# Reading a nanobody interface with XisI

The target is the XisI protein from Runella, or possibly one domain of it: MEKLKQYQTILCELVENFAQTPFSVQPNLENQAITDTVHNHFQVVTLGWENNKFVFETVLHFDIKDGKIWIQQNWTDILIDEELIRRGVNKEDIILGFLPPYAREYAQLTA

The starting binder is a nanobody (VHH): QVQLQESGGGLVQPGGSLRLSCAASGTTVSDSALGWYRQAPGKERELVASITPQGLTKYAESVEGRFTISRDNVKNTLYLQMNSLKPEDTAMYYCRDFQLQSWGQGTQVTVSS

Residues are numbered sequentially along each chain, not by an antibody scheme. All structures and binding outcomes here are computational estimates, and none has been measured.

The site combines target strands, bearing Thr46, Lys53, Glu57, Val59 and Asn74, with loops bearing Phe23 to Gln26, Leu29, Trp75 to Asp77, and Phe98. The binder's CDR2 lies against target Glu57, Gln26 and Leu29, while its CDR3 meets Asn74 to Asp77 and Phe98. Every mutation is made in the binder, and each mutant is built on and compared with the current lead, the best design so far.

## CDR2 at target Leu29 and Glu57

With Leu56Tyr, predicted binding drops sharply. Leu56 rests against target Leu29, an aliphatic pairing, whereas the tyrosine mutant cannot be placed reliably on the target. A large, rigid ring with a polar tip may not fit this space. The starting design remains the lead.

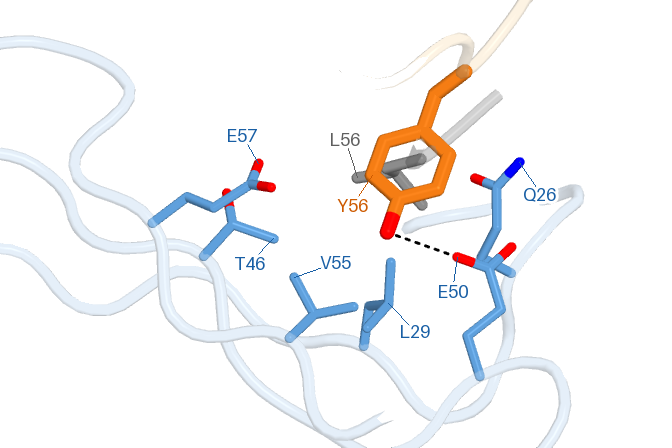
Leu56Tyr near target Gln26, Leu29 and Glu57, with the old side chain gray, the new one orange and target residues blue. The close-ups each come from a single predicted structure, whose polar contacts are dashed; the discussion ignores those that don't recur across predictions.

Note that Thr52Arg improves predicted affinity. Thr52 touches and hydrogen-bonds to target Glu57. Arginine turns this into a salt bridge and reaches further, hydrogen-bonding to target Thr46 and lying against Val59. Its long hydrocarbon stem and charged tip plausibly suit a patch with both nonpolar and acidic groups. CDR3 also adjusts, with binder Leu100 meeting target Phe98 and binder Gln101 bonding to target Asp81. This mutant becomes the current lead.

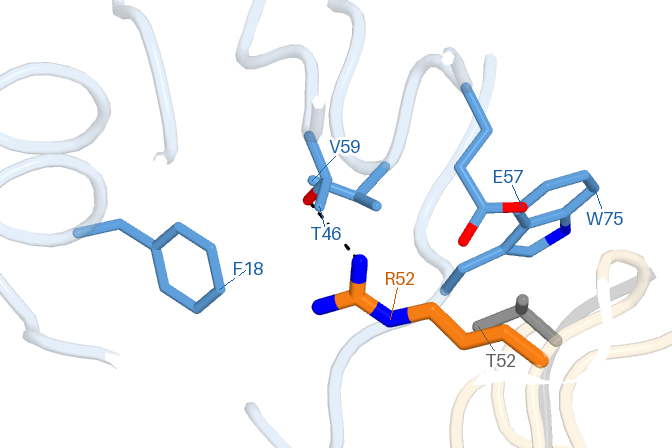
Thr52Arg with target Thr46, Glu57 and Val59.

## CDR1 and CDR2 around target Trp75

The outcome of Ala33Gly is a large loss in modelled engagement. In CDR1, the methyl group of Ala33 sits against target Trp75, and glycine only grazes that ring. Contacts form elsewhere, but binder Gln99 loses its hydrogen bond to the target's Asn74 backbone. Even one methyl seems valuable against this aromatic surface, although glycine's flexibility may also contribute. Ala33 stays.

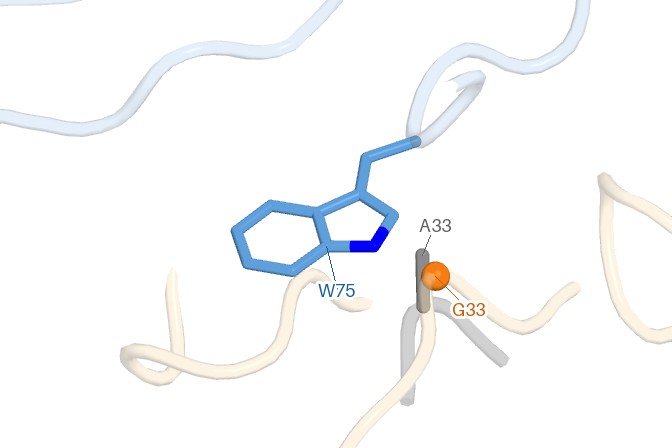
Ala33Gly beside target Trp75.

Introducing Pro53Ala lowers expected binding. Proline and alanine both contact target Trp75 from CDR2, and binder Arg52 even gains packing against target Thr46. The contacts do not explain the decline, and the lead keeps proline.

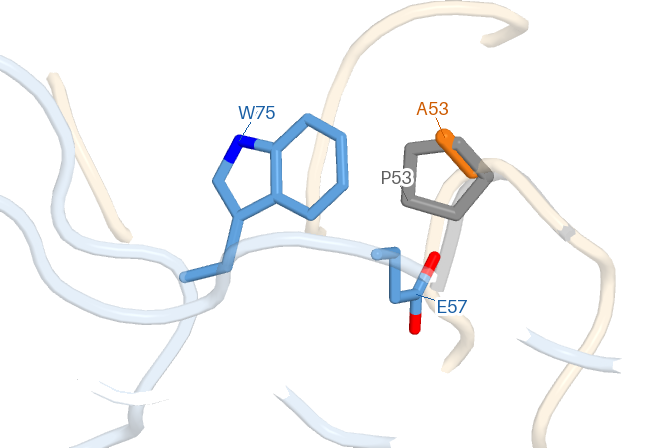
Pro53Ala with target Glu57 and Trp75.

With Arg52Ile, computed binding falls steeply. Isoleucine can offer neither a salt bridge to target Glu57 nor a side-chain hydrogen bond to Thr46, and no dependable complex emerges. Since the original threonine also bonded to Glu57, a likely reading is that this carboxylate needs a polar partner here. Arg52 is retained.

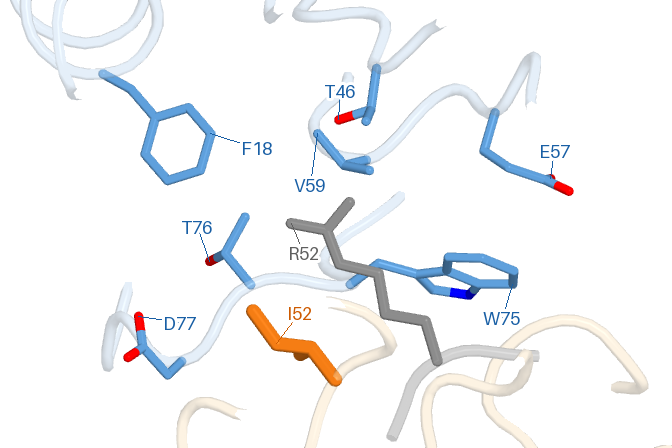
Arg52Ile among target Thr46, Glu57, Val59 and Trp75.

Asp31Asn, Arg52Ser and Pro53Phe together greatly weaken predicted affinity, and the model finds no convincing binding arrangement. In the lead, Asp31 only brushes target Trp75, Pro53 rests on it, and Arg52 pairs with target Glu57. Losing the salt bridge or crowding the tryptophan could each be costly, but the mutations cannot be judged separately. None is kept.

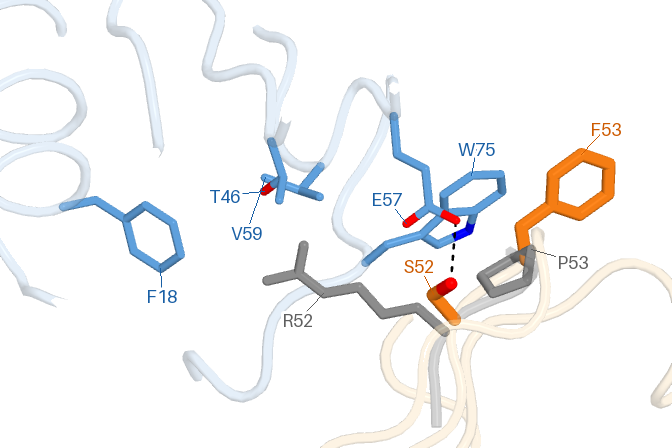
Arg52Ser and Pro53Phe with target Thr46, Glu57, Val59 and Trp75.

## CDR2 along the target loop from Phe23 to Leu29

For Thr57Leu, the result is a loss in modelled engagement. Both residues hydrogen-bond to target Gln26 through their backbone, and leucine adds no contact of its own. The cause is not evident from the contacts, though threonine's compact, beta-branched shape may suit the position better. The lead is unchanged.

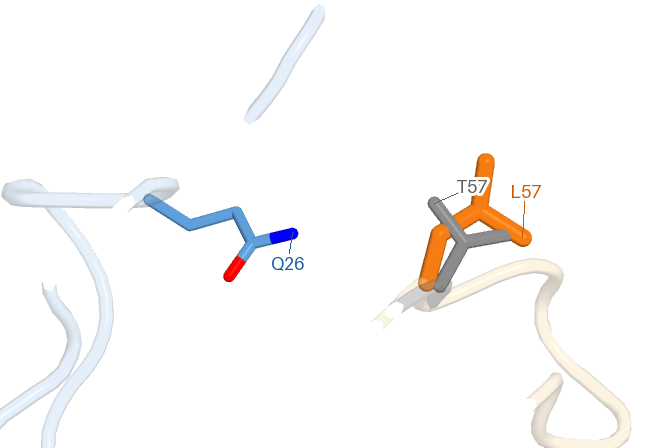
Thr57Leu beside target Gln26.

Introducing Leu56Val raises expected binding. Valine preserves the contact with target Leu29 and adds one with Phe23. Nearby, the backbone of binder Gly55 gains a hydrogen bond to target Gln26, and binder Arg52 settles against target Thr46. In CDR3, Gln99 now also touches target Trp75. A shorter hydrophobic side chain may let CDR2 sit closer, which fits the result with bulky tyrosine. This mutant is the new lead, carrying Arg52 and Val56.

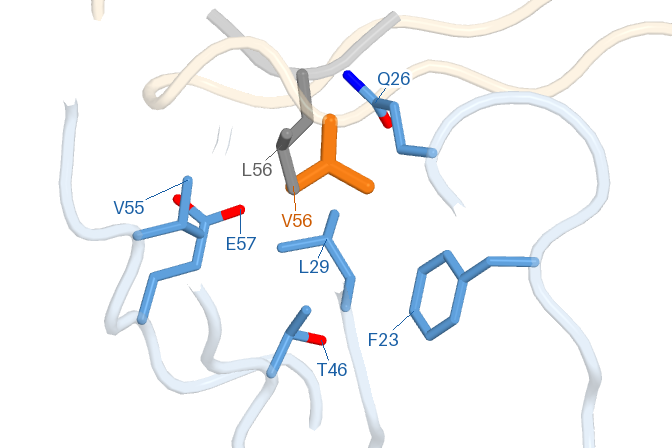
Leu56Val with target Phe23, Gln26 and Leu29.

## CDR3 at target Asn74, Asp77 and Phe98

With Gln99Arg, predicted binding goes down. Gln99 hydrogen-bonds to the backbone of target Asn74 and lies against target Trp75 and Phe98. Arginine keeps only the Phe98 contact, and neighbouring binder Leu100 loses its hold on that ring. Arginine can donate hydrogen bonds, but it may be too long to make this one. It is not adopted.

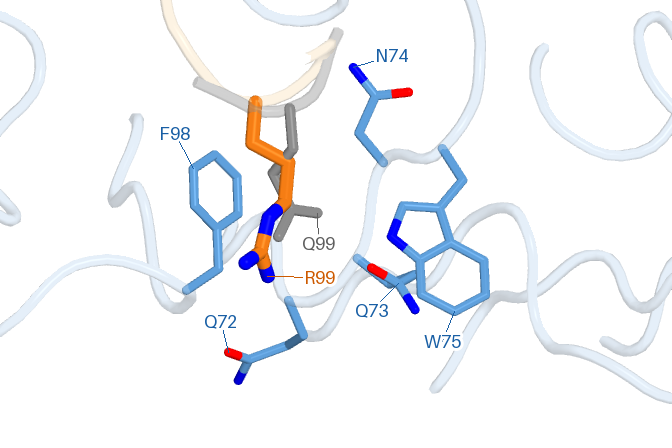
Gln99Arg with target Asn74, Trp75 and Phe98.

Gln99Val reduces computed affinity. Valine also touches only target Phe98, and its side chain cannot hydrogen-bond. Binder Leu100 again leaves that ring, and a new bond from binder Glu64 to target Ser24 does not appear to compensate. The two replacements suggest that glutamine's reach and amide group both matter, so it stays.

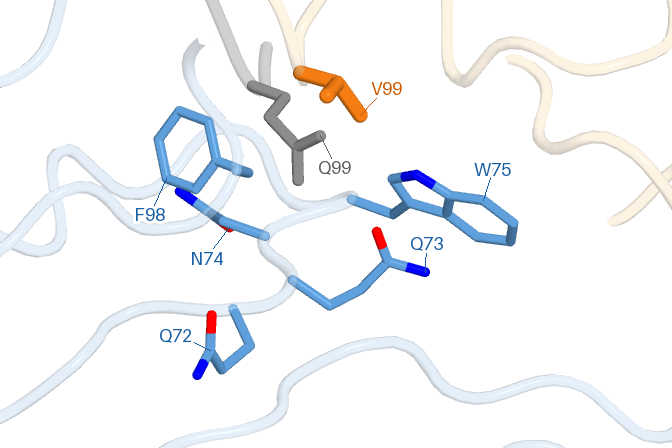
Gln99Val with target Asn74, Trp75 and Phe98.

The outcome of Arg96Asn is essentially no change in modelled engagement. Arg96 only skims target Asp77 and Leu79, and asparagine makes no lasting contact. Binder Leu100 parts from target Phe98 and binder Gln101 from target Asp81, so those contacts seem less important than the ones Gln99 makes. With no clear gain, the lead keeps Arg96.

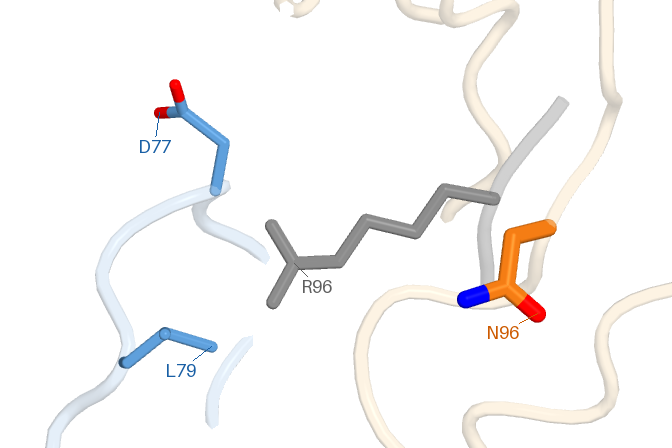
Arg96Asn near target Asp77 and Leu79.

## CDR2 and its neighbours on the target strands and loops

Introducing Pro53Gly leaves expected binding about the same. Proline's packing on target Trp75 gives way to glancing contact with Trp75 and Glu57, and binder residues 52 and 54 lose some packing too. Because glycine is tolerated where alanine, in an earlier lead, was not, neither size nor rigidity offers a simple rule. Pro53 remains.

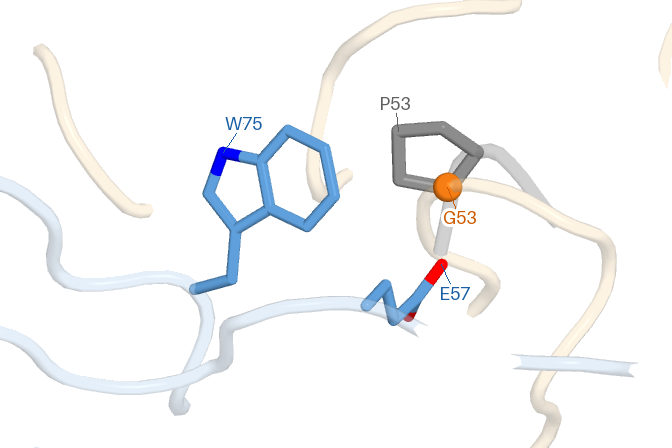
Pro53Gly with target Glu57 and Trp75.

With Val56Gly, predicted binding plunges. Glycine gives up the packing on target Phe23 and Leu29 and only brushes Glu50 and Glu57. Although other hydrogen bonds form, binder Arg52 loses its salt bridge to target Glu57 and binder Gly55 its bond to target Gln26. A modest hydrophobic side chain here apparently positions the rest of the loop. Val56 stays.

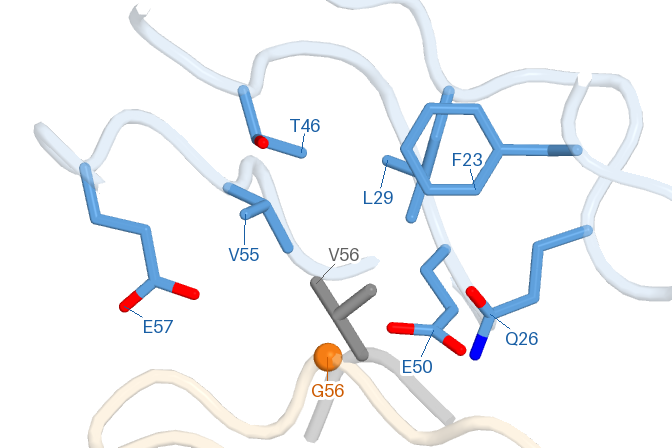
Val56Gly with target Phe23, Leu29, Glu50 and Glu57.

The combination of Arg52Tyr, Tyr59Val and Arg96Leu severely weakens computed affinity, leaving no trustworthy model of the complex. It replaces the partner of target Glu57, the ring resting on target Val25, and a marginal neighbour of target Asp77. The earlier isoleucine mutant makes the loss of Arg52 a suspect, but this mutant does not isolate it. The lead is unchanged.

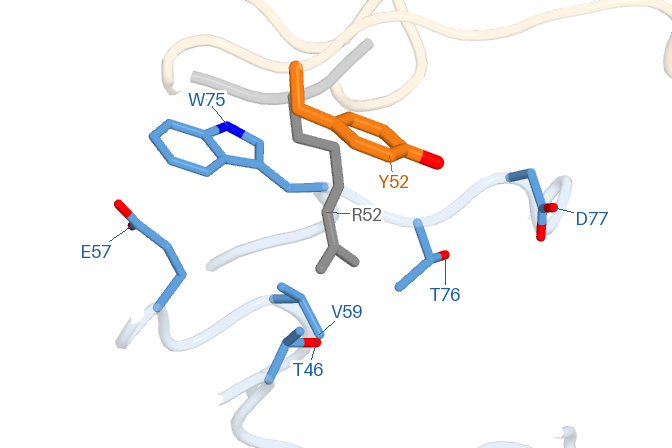
Arg52Tyr with target Thr46, Glu57, Val59 and Trp75.

For Gln54Met, the result is little change in modelled engagement. Glutamine's side chain hydrogen-bonds to the backbone of target Phe56. Methionine instead packs on that residue, while still touching target Val55 and Glu57, and its backbone bonds to target Lys53 as well as Glu57. The amide therefore seems dispensable, but the lead keeps Gln54 for lack of a clear gain.

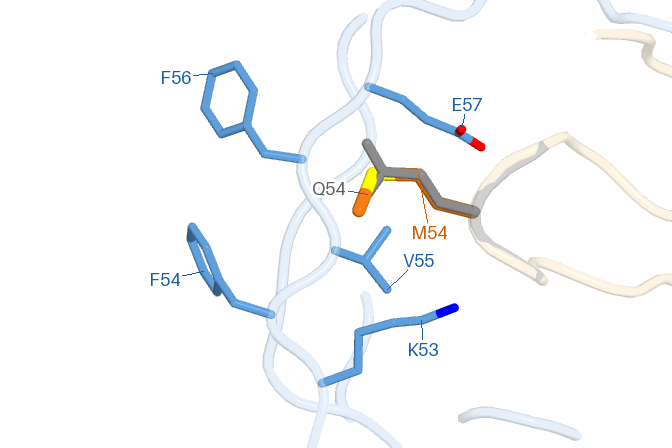
Gln54Met along target Lys53, Val55, Phe56 and Glu57.

Introducing Tyr59Phe leaves expected binding roughly intact. Tyr59 leans on target Val25, while phenylalanine, lacking the hydroxyl, makes only light contact. This packing probably contributes little, and Tyr59 remains.

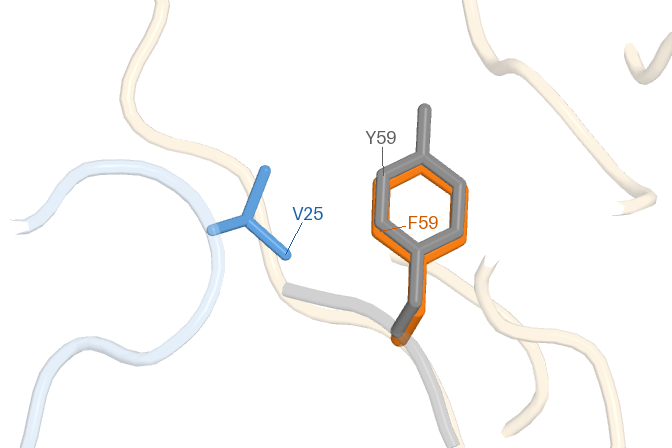
Tyr59Phe beside target Val25.

With Gln54Ala, Thr57Val and Gln101Asn together, predicted binding goes up. Ala54 gives up glutamine's contacts with target Val55 and Phe56, but its backbone bonds to target Lys53 and Glu57. Val57, a nonpolar match for threonine's shape, keeps the backbone bond to target Gln26 and adds packing on Val25. In CDR3, Asn101 loses the bond to target Asp81 and only grazes Leu79.

Elsewhere, binder Arg96 gains a hydrogen bond to the backbone of target Asp77, while binder Lys58 loses its salt bridge to that residue. No single mutation can be credited, and all three pass into the new lead.

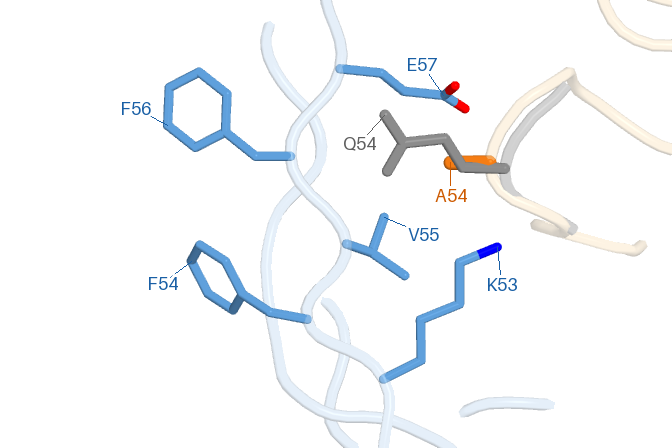
Gln54Ala along target Lys53, Val55, Phe56 and Glu57.

Gly55Ser leaves computed affinity much as it is. Both residues hydrogen-bond to target Gln26 through the backbone, and the added hydroxyl finds no target partner. The lead keeps glycine.

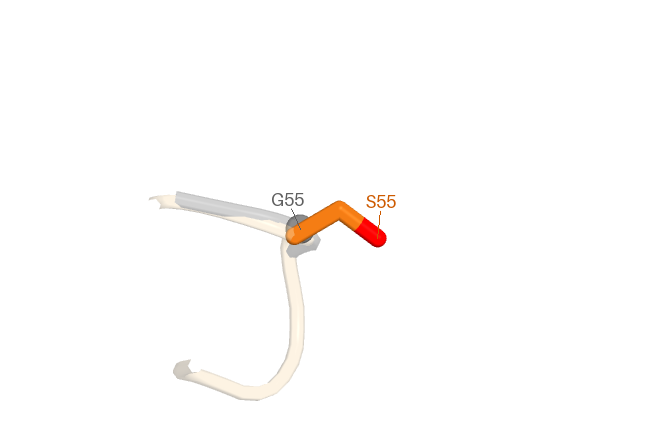
Gly55Ser, with no target residue close enough to be drawn.

## The whole interface

The best design overall carries Thr52Arg, Gln54Ala, Leu56Val, Thr57Val and Gln101Asn. Its interface is modelled with confidence, and it is predicted to bind far better than the starting nanobody.

Its sequence is: QVQLQESGGGLVQPGGSLRLSCAASGTTVSDSALGWYRQAPGKERELVASIRPAGVVKYAESVEGRFTISRDNVKNTLYLQMNSLKPEDTAMYYCRDFQLNSWGQGTQVTVSS

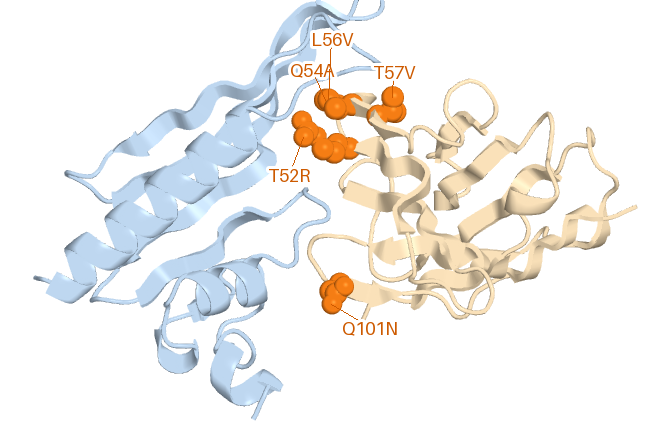
The final complex, with the target pale blue, the binder pale orange and side chains that differ from the start as orange spheres.

The predictions favor an interface carried by binder positions 33, 52, 56 and 99. Alanine at 33 covers target Trp75. Arginine at 52 pairs with target Glu57 while reaching Thr46 and Val59. A compact hydrophobic residue at 56, valine being the best tried, meets target Phe23 and Leu29. Glutamine at 99 bonds to the target's Asn74 backbone and lies against its Trp75 and Phe98.

Binder positions 54, 55 and 57 supply backbone hydrogen bonds to target Lys53, Glu57 and Gln26. The models allow some side-chain freedom at 54 and 55, as at 59 and 96, and accept threonine or valine at 57.

The predictions argue against glycine at 33 or 56, tyrosine at 56, a nonpolar residue such as isoleucine at 52, and arginine or valine at 99. They also disfavor alanine at 53 and leucine at 57, for reasons the contacts leave open.